Scientist: The target is a tetratricopeptide repeat protein from Avibacterium avium: MKFTKTLFATVLFSFSVLGATQVVYAYTAEQEKQFQQALEAAYNDDFDTAFKLFQSLEKQGVSEAEYNLGLMYQNGFGTKQDYAEAEKWFRKAAEQEVPDAQYNLGVMYLEGRGVKQDYFEAEKWFRKAAEVGEANAQNNLGLMYLEGRGVAQNSVEAEKWLRKAAEQGEAGAQFLLGDMYLEGQGVAQNDSEAVKWFGKAAEQEVP

The starting nanobody, numbered sequentially rather than by an antibody scheme, is: EVQLVESGGGVVQPGGSLRLSCVASRITVSDNYMAWYRQTPGNQRDWLATIIPNGSTFYADSVKGRFTVSRDNAKNTVYLQMNSLRPEDTALYYCRDLRGSYWGQGTLVTVSS

This is the structural model for those sequences.
């Protein structure tokens, strides 16, 4: 389970993000408890309970709950699958700078699910998430450079972003970086590097 | 446009088996890096297995020895054979073409008593 530590204090905080001061809203102890209960319910396949808890948290203004509602609508967990609703919730969370939501909104634009396909919007949202280290977005931004979708084709830029994702253990990026070494695309051709990166993908440790 | 269509999901008991299929159109599965992922609520999609153009297969530790990825090039189809299923394998399963960044819509696997 990947749940970022949530502040338990109800006091508003100011802190630096990339050299800027921002106000961060803290979740109450009760909201954190309810959020953990929602995650546990989902983990145990009680999707109806998970959906109701996330819905309650969303009504209380918990941004991570908006992202989770987006996932539930996208996948039909605890509700009928509905890409338009998923896009709405992902957008709300993405505008509040939830990186996972930015990534998922980018995917929706890339594929034209719940929104009209738009490679420029996909690139924009992937870049926002990628710049703060979201590995899936780094992988997809690298692919967009490799294919010239939403950006001019550029194998050197592709390699840079795919390497960032690969170094974080993103398996797709590790396979793609290995393929780039096999083909000499964006890097000098090198079979030993290719085999190394394929091996890293297989060595991934599951938490 | 490229389409990946997963099927074969369903409800099984712990210890059971399922075989998932991914039929591809407008790409050739034997020319591409074809992968299986899964997703549970609150989590990103997790990589499970990849089959690469030369036929080599790779697995996440969580499924190694229980899951097998394969393909039938004549049917342009990728398979995931899932054995010894556990409750934690309950997820929406996705097929993916890694180079094109194309996903299927997923097939639900539920492992429960």
């Amino acid at each position: 389970m990947k749940f970022t530590k949530t502040l338990f204090a109800t006091v508003l905080f100011s802190f630096s993000v990339l050299g800027a001061t921002q106000v961060v809203y803290a979740y109450t102890a009760e909201q954190e408890k309810q959020f953990q209960q929602a995650l546990e319910a989902a983990y145990n396949d009680d999707f109806d309970t998970a959906f109701k808890l996330f819905q309650s948290l969303e009504k209380q203004g918990v941004s991570e709950a908006e992202y989770n509602l987006g996932l539930m609508y996208q996948n039909g967990f605890g509700t009928k699958q509905d890409y338009a609703e998923a896009e709405k919730w992902f957008r709300k969370a993405a505008e509040q700078e939830v990186p996972d939501a930015q990534y998922n909104l980018g995917v929706m634009y890339l594929e034209g699910r719940g929104v009209k396909q738009d490679y420029f919007e996909a690139e924009k949202w992937f870049r926002k998430a990628a710049e703060v280290g979201e590995a899936n977005a780094q992988n997809n931004l690298g692919l967009m450079y490799l294919e010239g979708r939403g950006v001019a084709q550029n194998s050197v830029e592709a390699e840079k972003w795919l390497r960032k994702a690969a170094e974080q253990g993103e398996a797709g990026a590790q396979f793609l970086l290995g393929d780039m070494y096999l083909e000499g695309q964006g890097v000098a051709q090198n079979d030993s590097e290719a085999v190394k990166w394929f091996g890293k993908a297989a060595e991934q440790e599951v938490p | 446009e490229v389409q990946l269509v997963e099927s074969g999901g369903g409800v099984v008991q712990p210890g059971g088996s399922l075989r998932l299929s991914c039929v591809a159109s407008r790409i050739t599965v034997s020319d591409n890096y074809m992968a299986w992922y899964r997703q549970t609520p609150g989590n990103q999609r997790d990589w499970l297995a990849t089959i690469i153009p030369n036929g080599s297969t790779f697995y996440a530790d969580s499924v190694k020895g229980r899951f097998t990825v394969s393909r039938d090039n004549a049917k342009n189809t990728v398979y995931l054979q899932m054995n010894s299923l556990r409750p934690e394998d309950t997820a929406l399963y996705y097929c993916r073409d890694l180079r094109g960044s194309y996903w299927g819509q997923g097939t639900l696997v539920t492992v429960s008593s």

Every structure here, and every gain, loss or lack of change in binding, is computed rather than measured.

The first design makes Y33→M and G100→S in the binder. In CDR1, Y33 lies against target F175, D179 and F198 and hydrogen-bonds to D179, while G100 in CDR3 grazes target E147 and R149. What does the pair do to the strength of the complex?

Colleague: It is predicted to strengthen it, so this design becomes the parent. M33 rests on target F175, L176 and D179, and S100 only brushes target L143 and E147. Flexible methionine may suit that helical surface better than a ring, though neither mutation is tested alone.

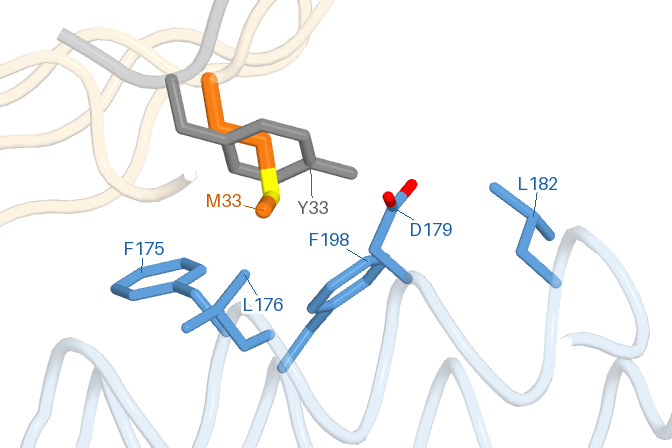
Y33→M beside target F175, L176, D179 and F198, with the old side chain gray, the new one orange and target residues blue. In every panel, a dashed line is a polar contact in that particular model; a bond that most other predictions lack is treated as absent in the text.

Scientist: S101 in CDR3 sits against target L110 in this parent. I'm worried S101→T might wreck binding. Should I be?

Colleague: No, predicted binding stays about the same. Threonine touches target L143 as well as L110, but its extra methyl apparently adds little. The parent keeps serine.

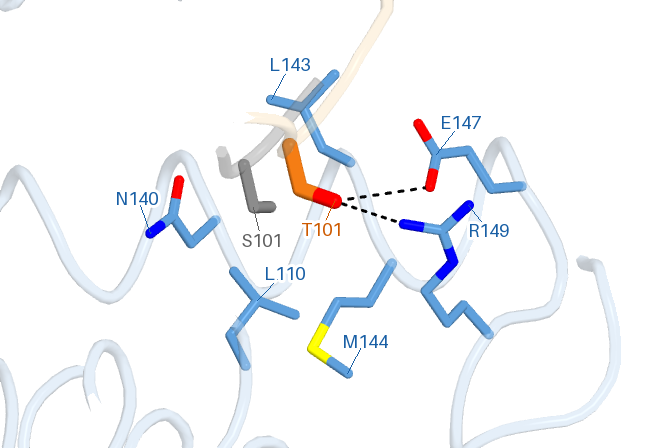
S101→T with target L110, N140, L143 and E147.

Scientist: I52 in CDR2 contacts target F198. Does I52→M leave binding unchanged?

Colleague: No, predicted binding goes up, and M52 is carried forward. It reaches both target F175 and F198, probably because the longer, flexible side chain can settle against both rings.

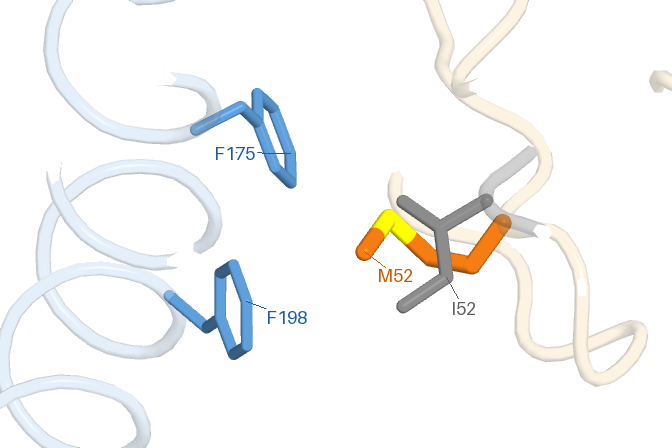
I52→M with target F175 and F198.

Scientist: Next come T50→L, R96→T and S101→N. T50 in CDR2 touches target F175. In CDR3, R96 hydrogen-bonds to target N140, and S101 now meets target L143 and hydrogen-bonds to E147. What happens to the complex?

Colleague: It is predicted to weaken greatly, so the parent stays. No reliable binding arrangement emerges, leaving no contacts to tell us which mutation is responsible.

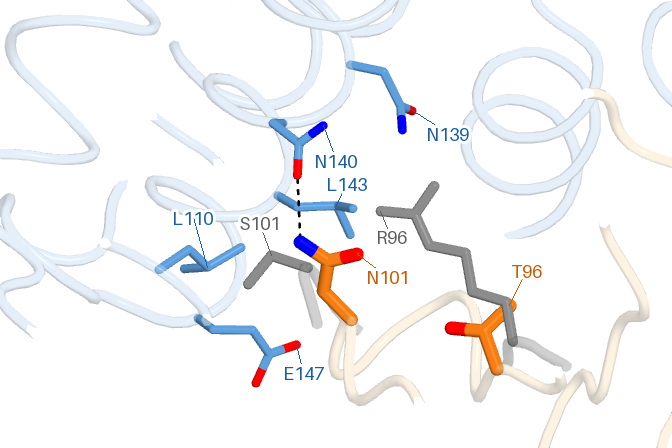
S101→N and R96→T with target N140, L143 and E147.

Scientist: Should I worry about T50→G, S100→T and Y102→E? T50 rests on target F175, and S100 skims target L143 and E147. Y102 in CDR3 lies against target L110, Y119 and R149, hydrogen-bonding to the latter two.

Colleague: Yes, binding is predicted to worsen sharply, and the binder's placement is uncertain. Removing the threonine side chain or swapping the ring for a charge could each cost packing. None is kept.

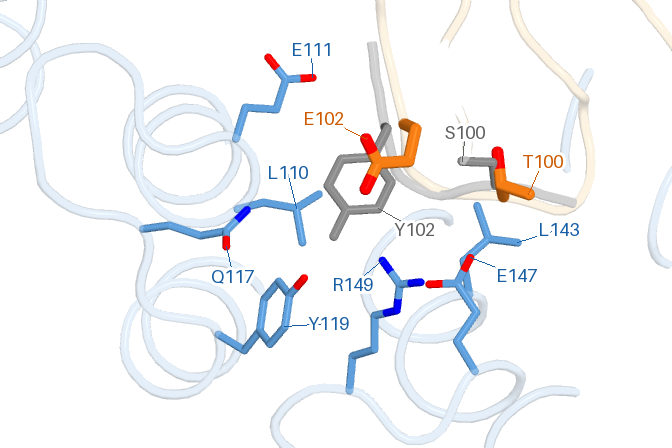
Y102→E and S100→T laid onto the parent's pose, near target L110, Y119, E147 and R149.

Scientist: Do M33→F, S100→G and S101→N leave binding unchanged? M33 contacts target F175, L176 and D179. Both serines sit by target L143 and E147, with S101 hydrogen-bonded to E147.

Colleague: No, computed binding falls a long way, and the parent stands. F33 trades target L176 for F198, the G100 backbone bonds to target R149, and N101 bonds to target N140. The binder also shifts, and its framework Q44 loses hydrogen bonds to target Y67 and D100, which may outweigh the new contacts.

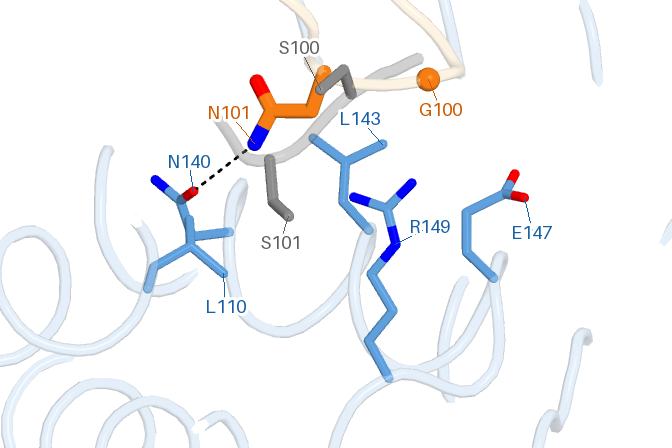
S101→N and S100→G with target N140, L143, E147 and R149.

Scientist: R99 in CDR3 lies on target L176, forms salt bridges with D179 and E183, and hydrogen-bonds to Q185. What does R99→K do to the complex, together with T50→R at the contact with target F175?

Colleague: It is predicted to be much weaker, with no dependable pose, so both are dropped. Lysine keeps the charge but may not reproduce arginine's bonding, and arginine may be too large for position 50.

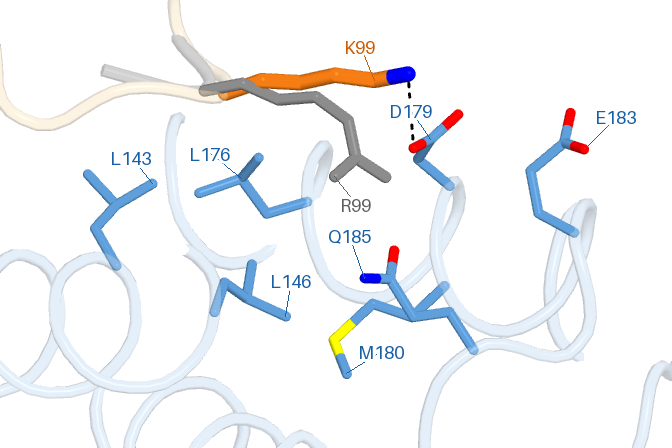
R99→K with target L176, D179, E183 and Q185.

Scientist: I'm uneasy about F58→N, R99→S and S100→W. F58 in CDR2 sits on target F175 and A202, R99 holds those salt bridges, and S100 makes only glancing contact. Should I be?

Colleague: Yes, predicted binding is far worse, and the parent is retained. N58 keeps the same neighbors and W100 lies against target E147 and R149, but S99 has no salt bridges. Their loss is a plausible cause, though it isn't isolated.

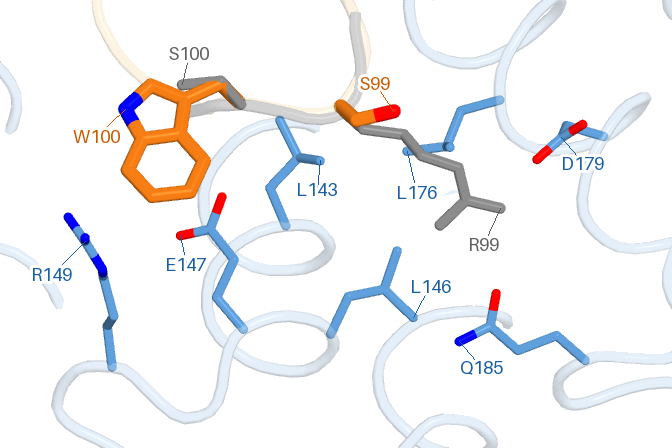
R99→S and S100→W with target E147, R149, L176 and D179.

Scientist: Y59 in CDR2 just grazes target A202. Does Y59→S leave binding unchanged?

Colleague: Yes, essentially unchanged in the prediction. Serine grazes the same residue, suggesting that the ring contributes little. Some hydrogen bonds rearrange elsewhere, and the parent keeps Y59.

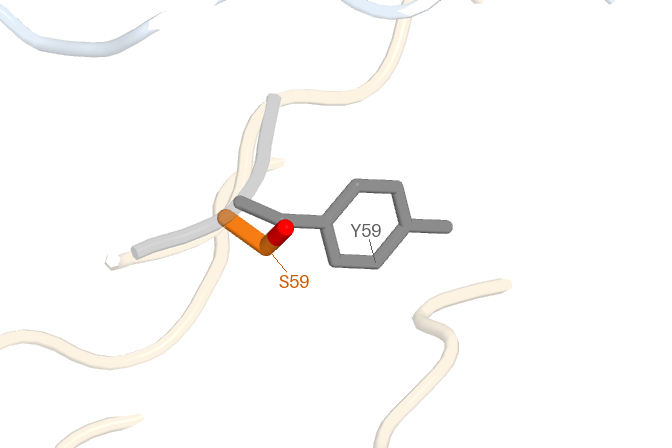
Y59→S, with no target residue close enough to be drawn.

Scientist: What does R96→I alone do to the strength of the complex, given that R96 hydrogen-bonds to target N140?

Colleague: It weakens it greatly in the prediction, so R96 stays. The binder shifts, I96 merely brushes target A202, and binder Q44 loses its hold on target Y67, D100 and Y103. Arginine's long polar side chain may help set the whole orientation.

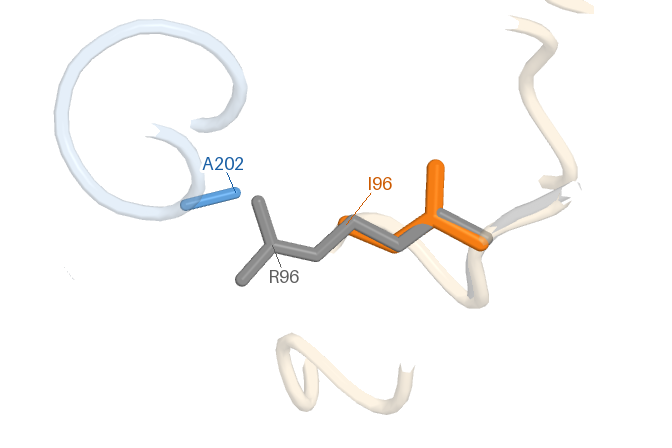
R96→I near target A202, with the old binder laid onto the new pose.

Scientist: Could M33→F, R99→M and S101→N wreck binding? M33 and R99 both contact target L176 and D179, R99 also pairs with target E183, and S101 hydrogen-bonds to target E147.

Colleague: Yes, a large loss is predicted, and the design is set aside. Without a trustworthy pose the cause is unclear, although methionine cannot form arginine's salt bridges.

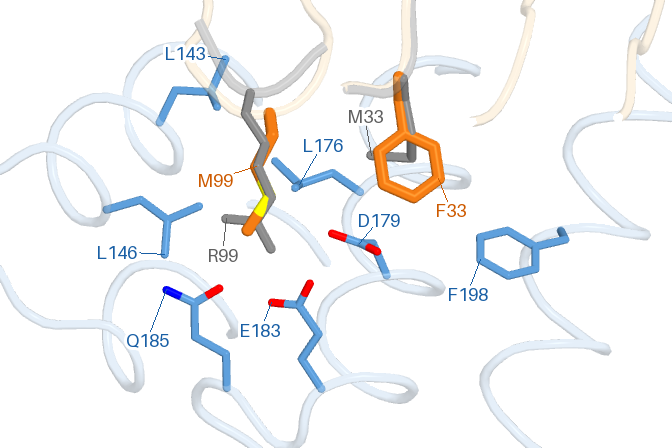
R99→M and M33→F laid onto the parent's pose, near target L176, D179, E183 and F198.

Scientist: L98 in CDR3 rests on target G172 and F175, and Y102 on target L110, Y119 and R149. Is binding the same after L98→F and Y102→K?

Colleague: No, predicted binding goes down, so neither is kept. F98 retains its neighbors and adds target L176, but K102 makes no lasting contact. Losing the ring and putting a positive charge near target R149 may be the cost.

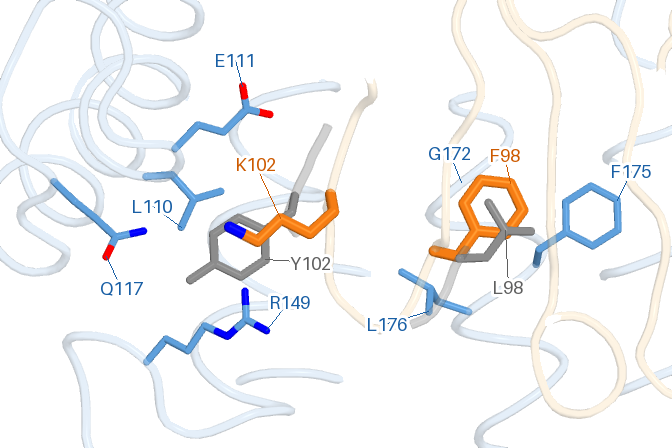
L98→F and Y102→K with target L110, R149, G172 and F175.

Scientist: How do F58→L, Y59→W and L98→K affect the complex? F58 and L98 both touch target F175, while Y59 skims target A202.

Colleague: They are predicted to weaken it severely, and the parent carries on. The binder has no convincing placement, so it is only a guess that lysine's charge is poorly tolerated beside target F175.

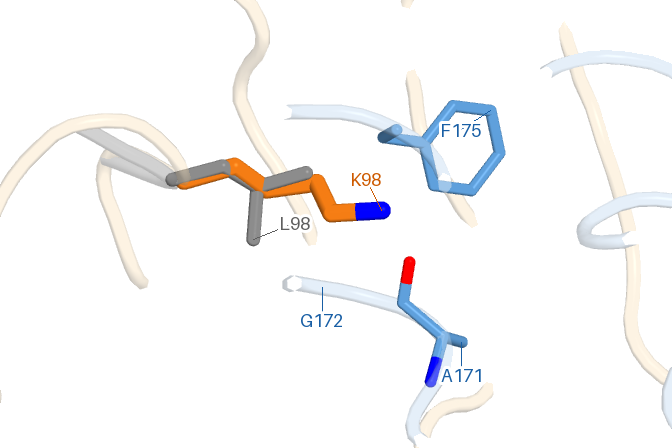
L98→K laid onto the parent's pose, near target A171, G172 and F175.

Scientist: Now take N32→R, N54→D and Y102→F. N32 in CDR1 and N54 in CDR2 have no stable target contacts, but Y102 hydrogen-bonds to target Y119 and R149. Should I be worried?

Colleague: No, they are expected to enhance binding, and this becomes the parent. F102 lies against target L110, E111, Y119 and R149, so the hydroxyl seems dispensable. Binder Y37 gains a hydrogen bond to target E170, as does the S101 backbone to target N140. R32 and D54 still make no stable contact, but the credit can't be assigned to one mutation.

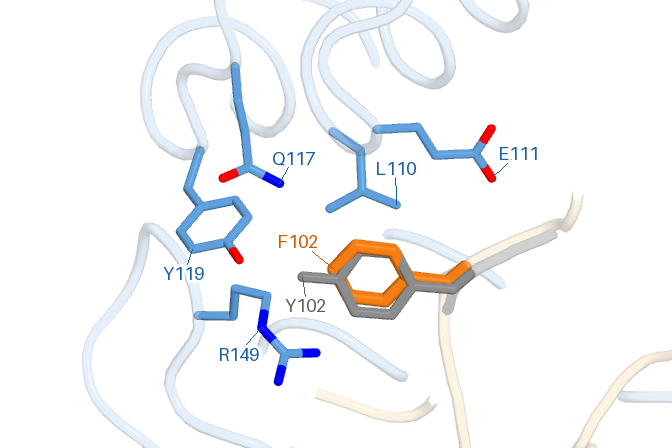
Y102→F with target L110, E111, Y119 and R149.

Scientist: T50 touches target F175. Does T50→F alone leave binding unchanged?

Colleague: No, modelled binding drops steeply, so threonine stays. F50 still touches target F175, and the contacts don't explain the loss. The site may simply lack room for a ring.

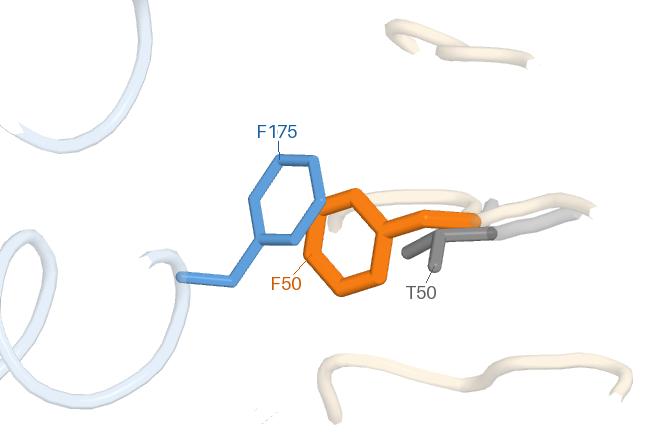
T50→F with target F175.

Scientist: What do Y59→L, R96→Y and F102→R do to the complex? Y59 grazes target A202, R96 bonds to target N140, and F102 covers the target patch around L110 and Y119.

Colleague: They weaken it greatly in the prediction and are discarded. L59 still grazes target A202, while Y96 only brushes target N139 and R102 target E111. Binder R99 gains a salt bridge to target E147, apparently too little to offset the lost bond and ring packing.

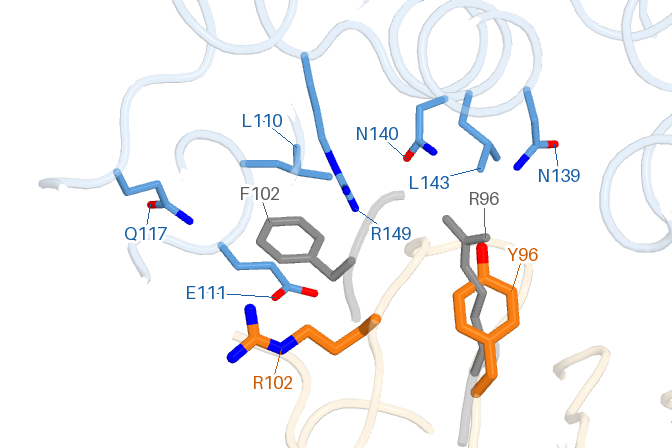
F102→R and R96→Y with target L110, E111, N139 and N140.

Scientist: S101 touches target L143 and bonds through its backbone to target N140. Is S101→D a cause for concern?

Colleague: Yes, binding is predicted to worsen, so serine remains. D101 contacts target L110 and L143 and forms a salt bridge with R149, but the N140 bond goes, as do binder Y37's bonds to target E170 and G172. The bridge may not repay placing a charge between leucines.

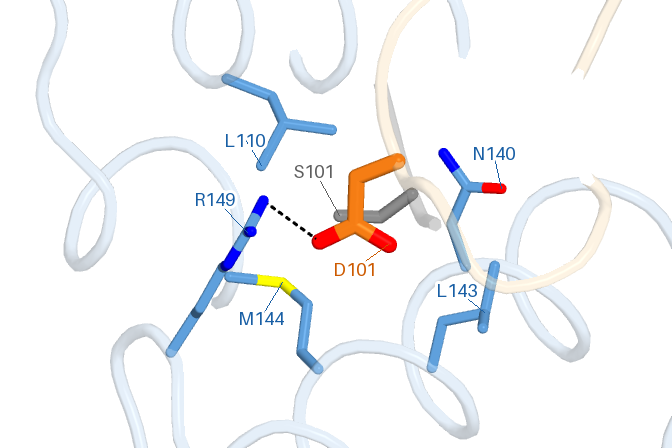
S101→D with target L110, N140, L143 and R149.

Scientist: Do L98→M and R99→W leave binding unchanged? L98 sits on target G172 and F175, and R99 pairs with target D179 and E183.

Colleague: No, predicted binding goes down, and neither is adopted. M98 keeps the same contacts. W99 spreads over target L146, L176, D179 and M180 and hydrogen-bonds to D179, which probably falls short of replacing the salt bridges.

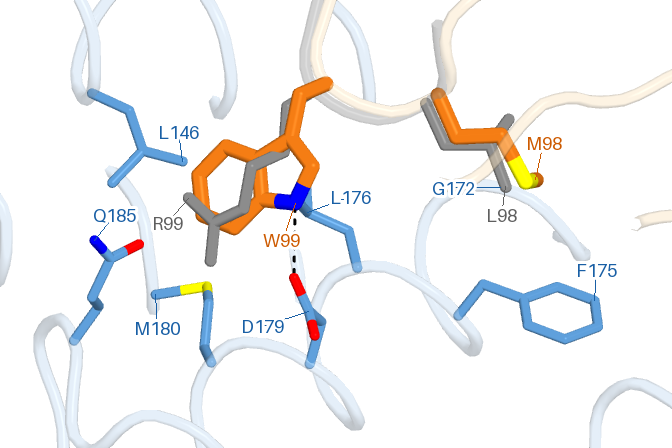
R99→W and L98→M with target L146, F175, L176, D179 and M180.

Scientist: Which design comes out best overall?

Colleague: The one carrying N32→R, Y33→M, I52→M, N54→D, G100→S and Y102→F. It has a confidently modelled interface and is predicted to bind far better than the start: EVQLVESGGGVVQPGGSLRLSCVASRITVSDRMMAWYRQTPGNQRDWLATIMPDGSTFYADSVKGRFTVSRDNAKNTVYLQMNSLRPEDTALYYCRDLRSSFWGQGTLVTVSS

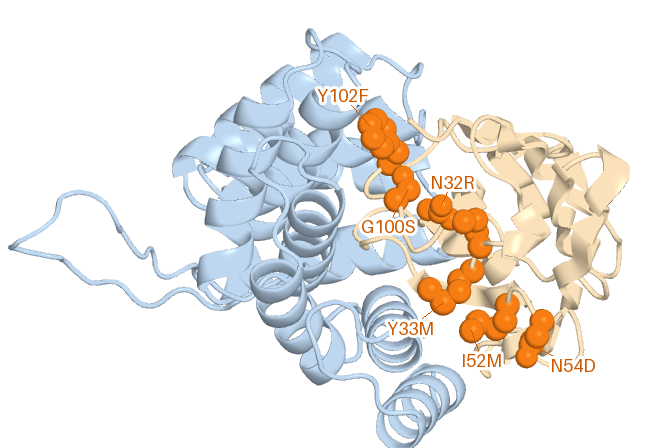
The whole final complex, with the target pale blue, the binder pale orange and side chains that differ from the start as orange spheres.

Scientist: So what does this target want from a binder?

Colleague: The predictions favor mostly nonpolar cover around target F175 and its neighbors, supplied by binder M33, W47, T50, M52, F58 and L98. Flexible methionine suits position 52, the only gain traced to a single mutation, and perhaps 33 too. Position 50 favors threonine: every design replacing it fares far worse, though only phenylalanine is tested alone.

In CDR3, they favor arginine at 96 for target N140, arginine at 99 for target D179 and E183, serine or threonine at 101 beside target L143, and an aromatic ring at 102 against target L110, Y119 and R149. The framework takes part too, with Q44 bonding to target Y67 and D100, and Y37 to target E170 and G172. Binder position 59 seems to matter little.

They argue against bulk at 50, replacing either arginine, and charge at 98, 101 or 102, although the evidence at 98, 99 and 102 comes only from combined mutations. A new salt bridge or broader contact need not improve predicted binding when it costs these existing interactions.